# Nanobody design against NlpE-like protein

Target, NlpE-like protein: MSKLKIGSLLLFLFLGLNHGFSQTYKFKTTGLSVSVKEGKGKFGDWSELKPVSILVNLDTNKNRIVIYSEVIQLFEIIESLPVEESTTDLVYPFVCKDNNGEDCTLSFITRKKQDNRKQLYVKYEDRVFAYNIVNFE

Starting nanobody, numbered sequentially along the chain like the target: QVQLVEYGGGSVQAGGYLRLSCVASGSTISSDLVGWYRQAPGKERELVASIFPEGTTFYADSVKGRFTISRDNAKNTVYLQMNSLKPEDTAVYYCAAVSLDTDFYSYWGQGTQVTVSS

Modelled complex:
């Protein structure tokens, strides 16, 4: 169990956010492509983009992400990494453990030069699932 | 092992209502994420609503405001109240549960048919 440090609490107050306020974000997938690591080297070509319509819920106060596929994918957020922003991308990376105990990184991405389209990358040591997503509400 | 059985399906006219029950046996589901899914003929199974042990809920946009998911842990049961039913709600409805503990597999019921006539 982690506790907020004094500096972190002041940051929340500075941004005008209430401590303990639930932050829930909803998305829907529109497509899925997969890349797998070839041997011990680099990731291979992306698979053909498959249309998929799956609900996704990000809850930053409860430190969890759920992908409501037929086999439910539940992720515990271990650490929210610093937001990465460039001229092309805005990235929210989360270090996670899935419900089988495997380590992964989930990244919510806005492609700023592609009409702000959004993606969710689920990256394991040996495979990456790339979802195209839209806001759901 | 946990066994899930859905009750409450049937036929109803558009604008009507039904209440589905997902009754668990073999073990408690009080600590599980429980969801209702549906599958219409020729379509993929889709989430309708889910509920966490602490009461946090999540709804598909197509049912928000019309359907309400709830749980009664004393009866080891999760409900789906379906109001203002539409023909496009016609499907087999399944409940599913997954433990919030690691290494746990999703458990599914056998489903219950809901038919909404215009």
């Amino acid at each position: 169990m982690s506790k907020l440090k004094i500096g972190s609490l002041l940051l929340f107050l500075f941004l005008g956010l209430n401590h303990g306020f639930s932050q829930t974000y909803k998305f829907k997938t529109t497509g899925l492509s997969v890349s797998v690591k070839e041997g011990k080297g680099k990731f291979g070509d992306w698979s053909e983009l498959k249309p998929v319509s799956i609900l996704v819920n990000l809850d930053t106060n409860k430190n969890r992400i759920v992908i409501y596929s037929e086999v439910i994918q539940l992720f515990e957020i271990i650490e929210s990494l610093p937001v990465e922003e460039s001229t092309t991308d805005l990235v929210y990376p989360f270090v996670c453990k899935d419900n089988n105990g495997e380590d992964c990184t989930l990244s919510f991405i806005t492609r700023k030069k592609q009409d702000n389209r959004k993606q969710l990358y689920v990256k394991y040591e040996d495979r990456v699932f790339a979802y195209n997503i839209v806001n759901f509400e | 092992q946990v066994q899930l059985v859905e009750y409450g399906g049937g036929s109803v006219q558009a604008g009507g209502y039904l209440r589905l029950s997902c009754v668990a046996s073999g073990s408690t589901i009080s600590s599980d994420l429980v969801g209702w899914y549906r599958q219409a003929p020729g379509k993929e199974r889709e989430l309708v609503a889910s509920i966490f042990p602490e009461g946090t809920t999540f709804y598909a946009d197509s049912v928000k405001g019309r359907f309400t998911i709830s749980r009664d842990n004393a009866k080891n049961t999760v409900y789906l109240q379906m109001n203002s039913l539409k023909p496009e709600d016609t499907a087999v409805y399944y409940c599913a549960a997954v433990s919030l503990d690691t290494d746990f597999y999703s458990y599914w019921g056998q489903g219950t048919q809901v038919t909404v006539s215009s």

All structures and binding outcomes here come from computation, and none has been measured.

## Phe104Asn

What happens when the binder's CDR3 trades aromatic Phe104 for a small, polar asparagine?

Prediction: The variant ranks better than the starting design and becomes the incumbent. Phe104 only grazes target Asn99, whereas Asn104 rests against target Asn99 and Asn100. Binder Phe52 also gains packing on target Val66 and Leu74. An amide may fit this polar loop well, though the gain could also come from the packing elsewhere.

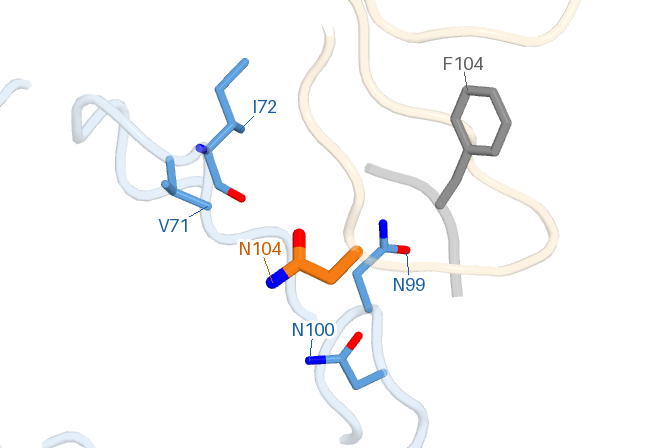
Phe104Asn near target Ile72, Asn99 and Asn100, with the old side chain gray, the new one orange and target residues blue. These views use one predicted model apiece and draw its polar contacts as dashes; some don't hold up in repeat predictions, and the text doesn't count them.

## Val98Thr/Ser106Leu

How does CDR3 respond to gaining a hydroxyl at 98 and losing one at 106?

Prediction: It ranks far worse, with no reliable binding pose. In the incumbent, Val98 packs against target Ile72 and Ser106 hydrogen-bonds to that residue's backbone. Threonine makes the first contact more polar, and leucine's side chain cannot form the second. Either change could be responsible, and neither is kept.

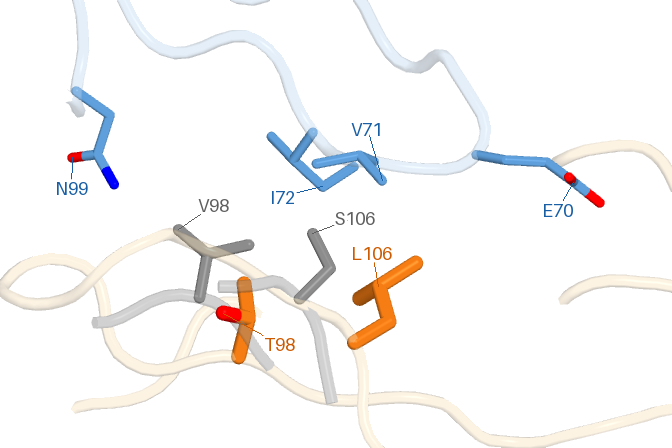
Val98Thr/Ser106Leu with target Glu70, Val71, Ile72 and Asn99.

## Phe58Asp

What follows from replacing the CDR2 ring at 58 with a short acid?

Prediction: This is a poorer predicted binder, so Phe58 stays. The ring lies against target Lys26, Leu55, Asn57 and Tyr68. Aspartate retains some packing, forms a salt bridge with Lys26 and hydrogen-bonds to Asn57 and Tyr68. However, binder Phe52 leaves target Leu74, and binder Ser106 loses its bond to target Ile72. In this background, those losses may outweigh the good local chemistry.

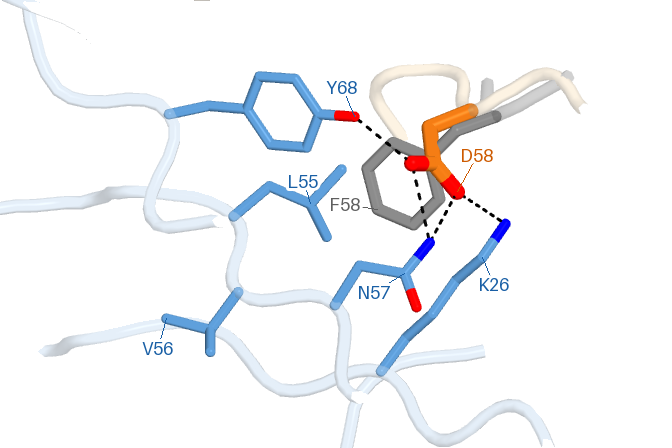
Phe58Asp with target Lys26, Leu55, Asn57 and Tyr68.

## Glu54Ser

How does the binder fare with neutral serine in place of Glu54 in CDR2?

Prediction: The variant ranks far worse and cannot be placed on the target with confidence. Glu54 forms a salt bridge with target Arg64, and serine has neither the charge nor the reach to reproduce it. That pairing probably helps anchor CDR2, and the glutamate is retained.

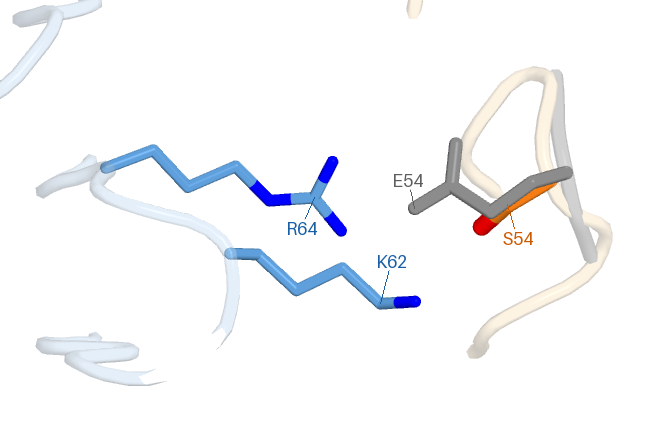
Glu54Ser, overlaid on the earlier design's pose, with target Lys62 and Arg64.

## Ser99Thr

What does one extra methyl group at CDR3 position 99 do?

Prediction: A much weaker binder is expected, again without a dependable pose, and the incumbent stands. Ser99 has no persistent contact with the target, so contacts do not explain the result. Threonine's branching close to the backbone might disturb the loop's shape, but that is conjecture.

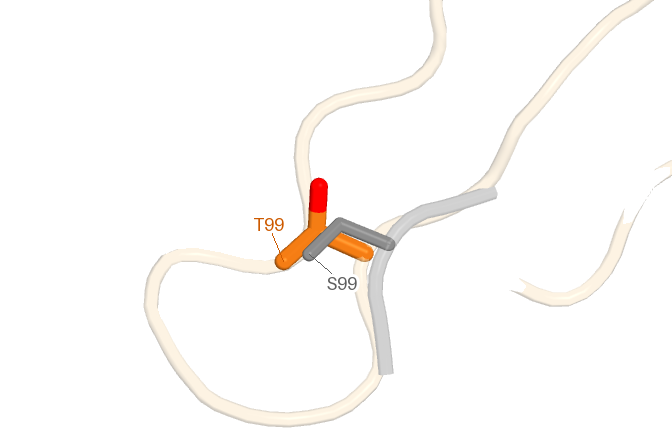
Ser99Thr, with no target residue near enough to be drawn.

## Asp32Phe/Ser106Gln

What comes of pairing an aromatic ring in CDR1 with a longer polar side chain in CDR3?

Prediction: The pair is expected to enhance affinity greatly, and this variant becomes the incumbent. Like Ser106, Gln106 hydrogen-bonds to the backbone of target Ile72, but it also bonds to the Glu70 backbone and packs against Val71 and Ile72. Its length and amide tip seem suited to this stretch of exposed main chain.

Neither aspartate nor phenylalanine at 32 holds a target contact, although neighboring binder Leu33 now packs on target Ile72. The credit cannot be divided between the replacements.

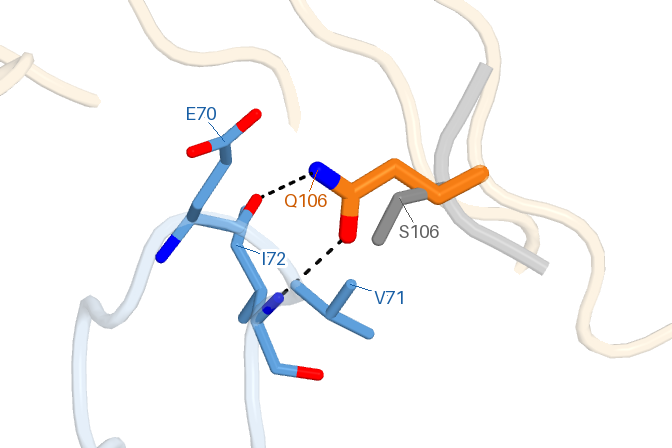
Ser106Gln with target Glu70, Val71 and Ile72.

## Phe52Val

What is the effect of a small, branched hydrophobe at CDR2 position 52?

Prediction: Valine is computed to be strongly unfavorable and is not adopted. Phe52 spans target Arg64, Val66 and Leu74, while Val52 merely brushes Arg64 and Tyr68. Binder Leu33 shifts from target Ile72 to Val66 and Tyr68, and binder Arg45 gains a salt bridge with target Glu70. Apparently neither makes up for the ring's broad surface.

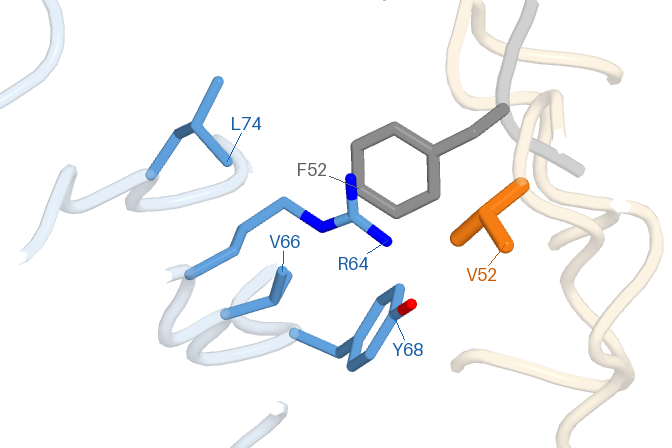
Phe52Val with target Arg64, Val66, Tyr68 and Leu74.

## Phe52Leu

And what about leucine, a longer aliphatic side chain, at the same position?

Prediction: It too ranks far worse than the incumbent, which keeps Phe52. Leucine packs on target Arg64 but misses Val66 and Leu74, and binder Leu33 and Arg45 gain the same contacts as with valine. Together, these variants suggest that hydrophobicity alone is insufficient here and that the size or flatness of the ring matters.

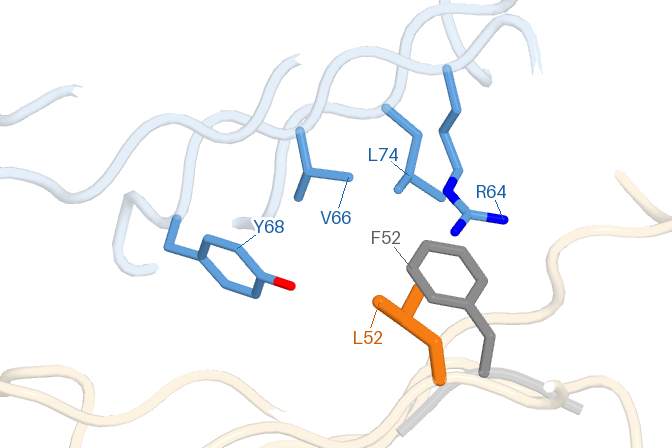
Phe52Leu with target Arg64, Val66, Tyr68 and Leu74.

## Thr56Ser/Phe58Asp/Tyr105Arg

How does aspartate at 58 perform alongside serine at 56 in CDR2 and arginine at 105 in CDR3?

Prediction: The combination is a better predicted binder, and all three replacements enter the incumbent. Asp58 again exchanges the ring's packing for a salt bridge to target Lys26 and hydrogen bonds to Asn57 and Tyr68, while staying against Leu55. Binder Thr57 gains a backbone hydrogen bond to target Lys26, although some packing on target Val71, Ile72 and Leu74 is lost.

Position 56 touches the target only lightly before and after, and 105 has no lasting contact. Since Phe58Asp alone ranked worse earlier, its value seems to depend on context, whether these companions or the intervening Asp32Phe/Ser106Gln.

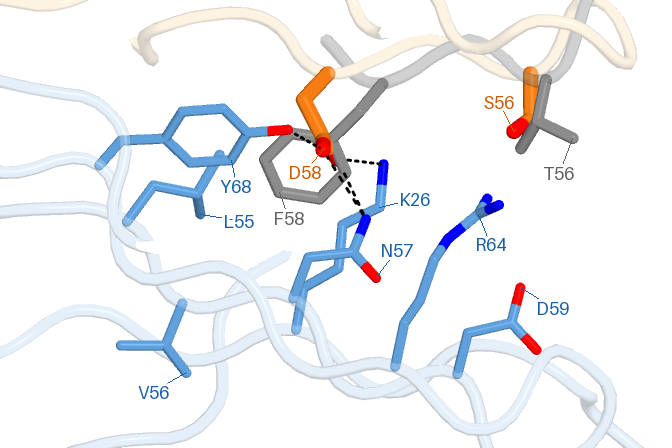
Thr56Ser and Phe58Asp with target Lys26, Asn57, Arg64 and Tyr68.

## Leu33Glu/Val98Met

What results from an acid at CDR1 position 33 and a longer hydrophobe at CDR3 position 98?

Prediction: These replacements are expected to reduce affinity sharply and are dropped. Leu33 packs on target Val66, whereas Glu33 only skims Tyr68 and Ile72. Met98 preserves valine's contact with target Ile72, but binder framework Tyr37 loses its hold on target Ser69 and Ile72, and binder Thr57 loses its bond to Lys26. A charge beside a nonpolar patch is a plausible cause, as is crowding by methionine.

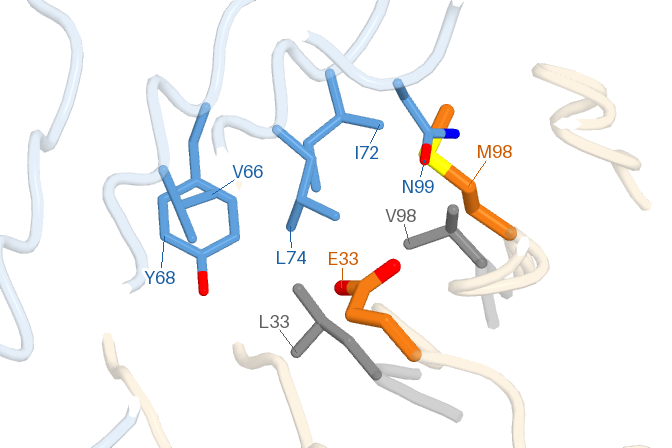
Leu33Glu/Val98Met with target Val66, Tyr68, Ile72 and Leu74.

## Tyr59Glu/Ser99Glu/Asn104Phe

What if glutamates enter CDR2 and CDR3 while position 104 returns to phenylalanine?

Prediction: The variant ranks about level, leaving the incumbent in place. Before and after, binder position 59 only grazes target Leu55 and Phe136, and 99 only grazes Leu74. Phe104 gives up asparagine's hydrogen bond to the target Asn99 backbone but packs against Leu74 as well as Asn99. That trade may be even in this background, or the glutamates may mask a cost.

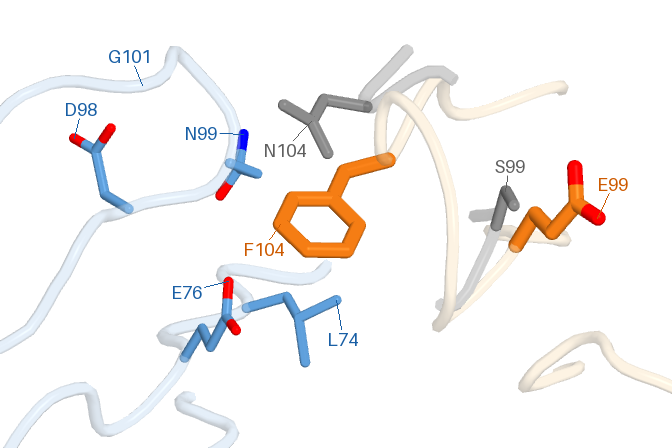
Ser99Glu and Asn104Phe with target Leu74, Glu76, Asp98 and Asn99.

## Gln106Glu

What changes when the CDR3 amide at 106 becomes an acid of similar shape?

Prediction: Affinity is expected to stay much the same, and Gln106 remains. Glutamate keeps the packing and backbone hydrogen bond at target Ile72 and adds contact with Val71. Reach and hydrogen-bonding ability thus appear more important here than charge.

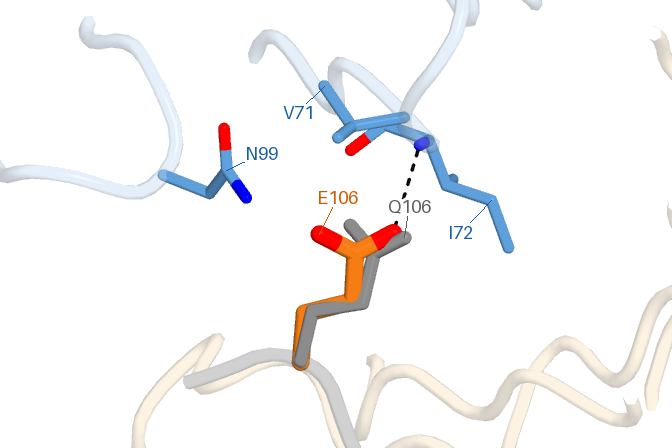
Gln106Glu with target Val71, Ile72 and Asn99.

## Ser56Glu/Ser99Tyr

How do larger side chains fare in place of these CDR2 and CDR3 serines?

Prediction: They are computed to be roughly neutral and are not carried forward. Ser56 hardly meets target Arg64, while Glu56 forms a salt bridge with it and hydrogen-bonds to Thr24. The acid also approaches target Asp59, where repulsion may cancel the gain. Tyr99, like serine, makes only glancing contact with target Leu74.

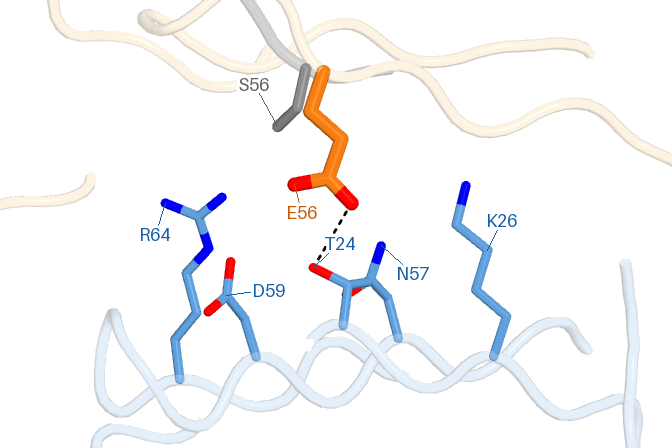
Ser56Glu with target Thr24, Asp59 and Arg64.

## Ser50Trp

What happens when a bulky indole replaces Ser50 in CDR2?

Prediction: The variant is expected to be a far weaker binder, so serine stays. Ser50 both packs against and hydrogen-bonds to target Tyr68. Tryptophan packs on Tyr68 and Ile72 but loses the bond, while binder Tyr37 comes off target Ile72 and binder Phe52 off Val66. Despite new packing elsewhere, the indole probably crowds a site suited to a small hydroxyl.

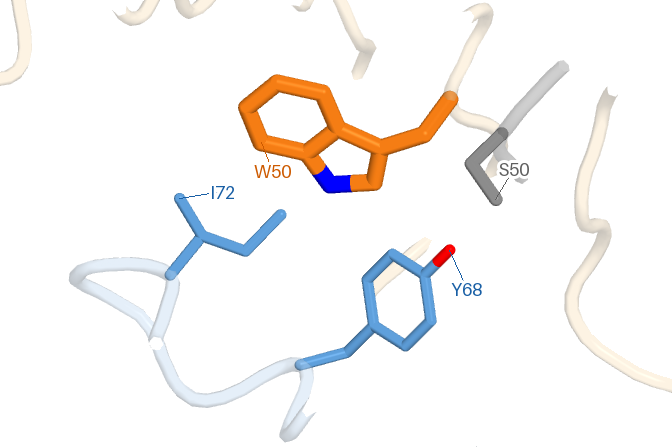
Ser50Trp with target Tyr68 and Ile72.

## Leu100Ile

What is the effect of moving the side-chain branch at CDR3 position 100?

Prediction: The ranking hardly moves, and the incumbent is unchanged. Leu100 packs against target Leu74, whereas isoleucine touches Leu74 and Arg64 only lightly. Close packing at this spot appears to contribute little.

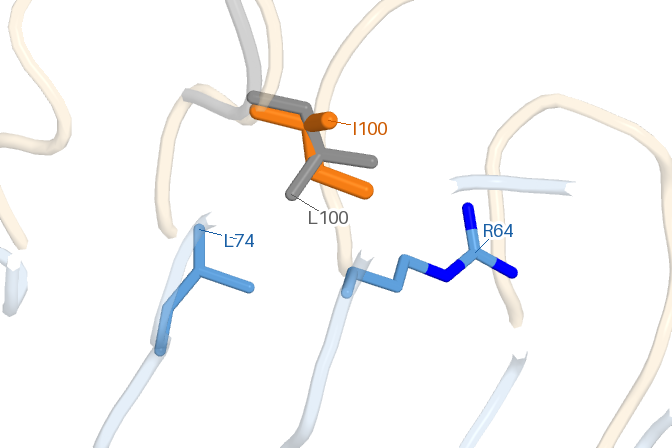
Leu100Ile with target Arg64 and Leu74.

## Thr57Ser/Val98Ser

How does the binder respond to serines at CDR2 position 57 and CDR3 position 98?

Prediction: This variant ranks worse and is set aside. Ser57 retains the bond to target Lys26, as suits a contact made through the binder's backbone. Ser98 largely loses valine's packing on target Ile72. Binder Tyr37 and Gln106 also lose their hydrogen bonds to the target backbone nearby, although binder Asn104 gains bonds to target Asn99. Position 98 is the likelier cause, but it is not tested alone.

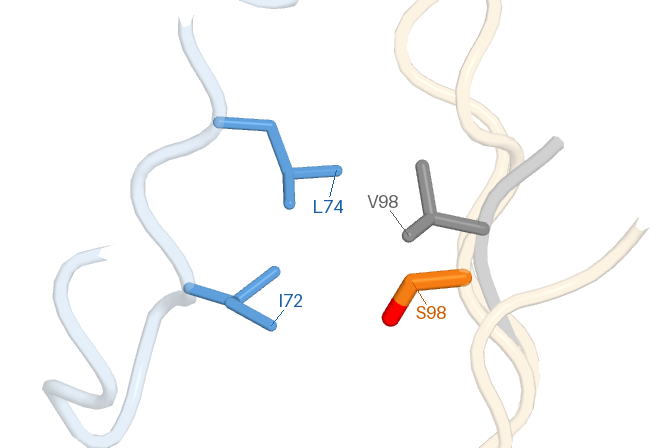
Val98Ser with target Ile72 and Leu74.

## Val98Leu/Leu100Pro/Gln106Gly

What follows from placing leucine, proline and glycine in CDR3 together?

Prediction: A much poorer predicted binder results, in a different pose, and the incumbent holds. Leu98 adds target Tyr68 to valine's contact with Ile72, and Pro100 spreads beyond Leu74 to Arg64, Val66 and Tyr68. Gly106 loses glutamine's packing and hydrogen bond at target Ile72. That loss or an altered loop shape may outweigh the added packing, but the causes cannot be separated.

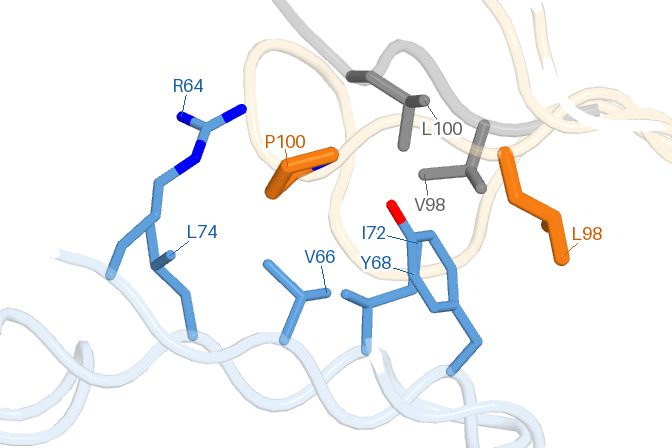
Val98Leu and Leu100Pro with target Arg64, Val66, Tyr68, Ile72 and Leu74, the old binder superimposed on the new pose.

## The final design

The best design overall carries Asp32Phe/Thr56Ser/Phe58Asp/Phe104Asn/Tyr105Arg/Ser106Gln. It ranks far better than the starting nanobody, and its interface is predicted with confidence.

Final sequence: QVQLVEYGGGSVQAGGYLRLSCVASGSTISSFLVGWYRQAPGKERELVASIFPEGSTDYADSVKGRFTISRDNAKNTVYLQMNSLKPEDTAVYYCAAVSLDTDNRQYWGQGTQVTVSS

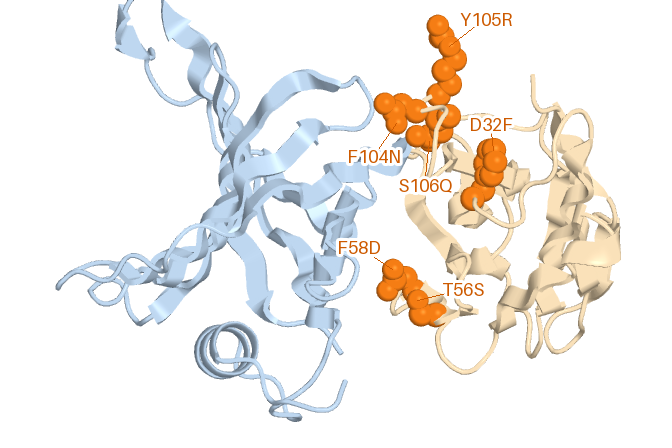
The whole final complex, with the target pale blue, the binder pale orange and side chains that differ from the start as orange spheres.

## What this target wants from a binder

The predictions favor a binder that covers the target strands around Val66, Tyr68 and Ile72 and meets the neighboring polar groups. In CDR2, that means a small hydroxyl at 50 for target Tyr68, an aromatic ring at 52 over Arg64 and Val66, and an acid at 54 for Arg64. Aspartate at 58 complements target Lys26, Asn57 and Tyr68, but is favored only in combination with other replacements.

Around target Ile72, the preferred binder has valine at 98 and a long hydrogen-bonding side chain, glutamine or glutamate, at 106. Every variant that changes Val98 ranks lower, though each also carries other replacements. Binder Leu33 covers target Val66, framework Tyr37 and Arg45 bond to the target backbone at Ser69 and Glu70, and binder Asn104 bonds to the backbone of target Asn99. Binder positions 56, 59 and 100 appear more forgiving.

The predictions argue against bulk at binder position 50, smaller aliphatic residues at 52, loss of the acid at 54 and, less certainly, a charge at 33. Threonine at 99 is also disfavored, although glutamate and tyrosine are tolerated there in later combinations. Extra contacts alone do not bring stronger predicted binding, especially when they come at the expense of those around target Tyr68 and Ile72.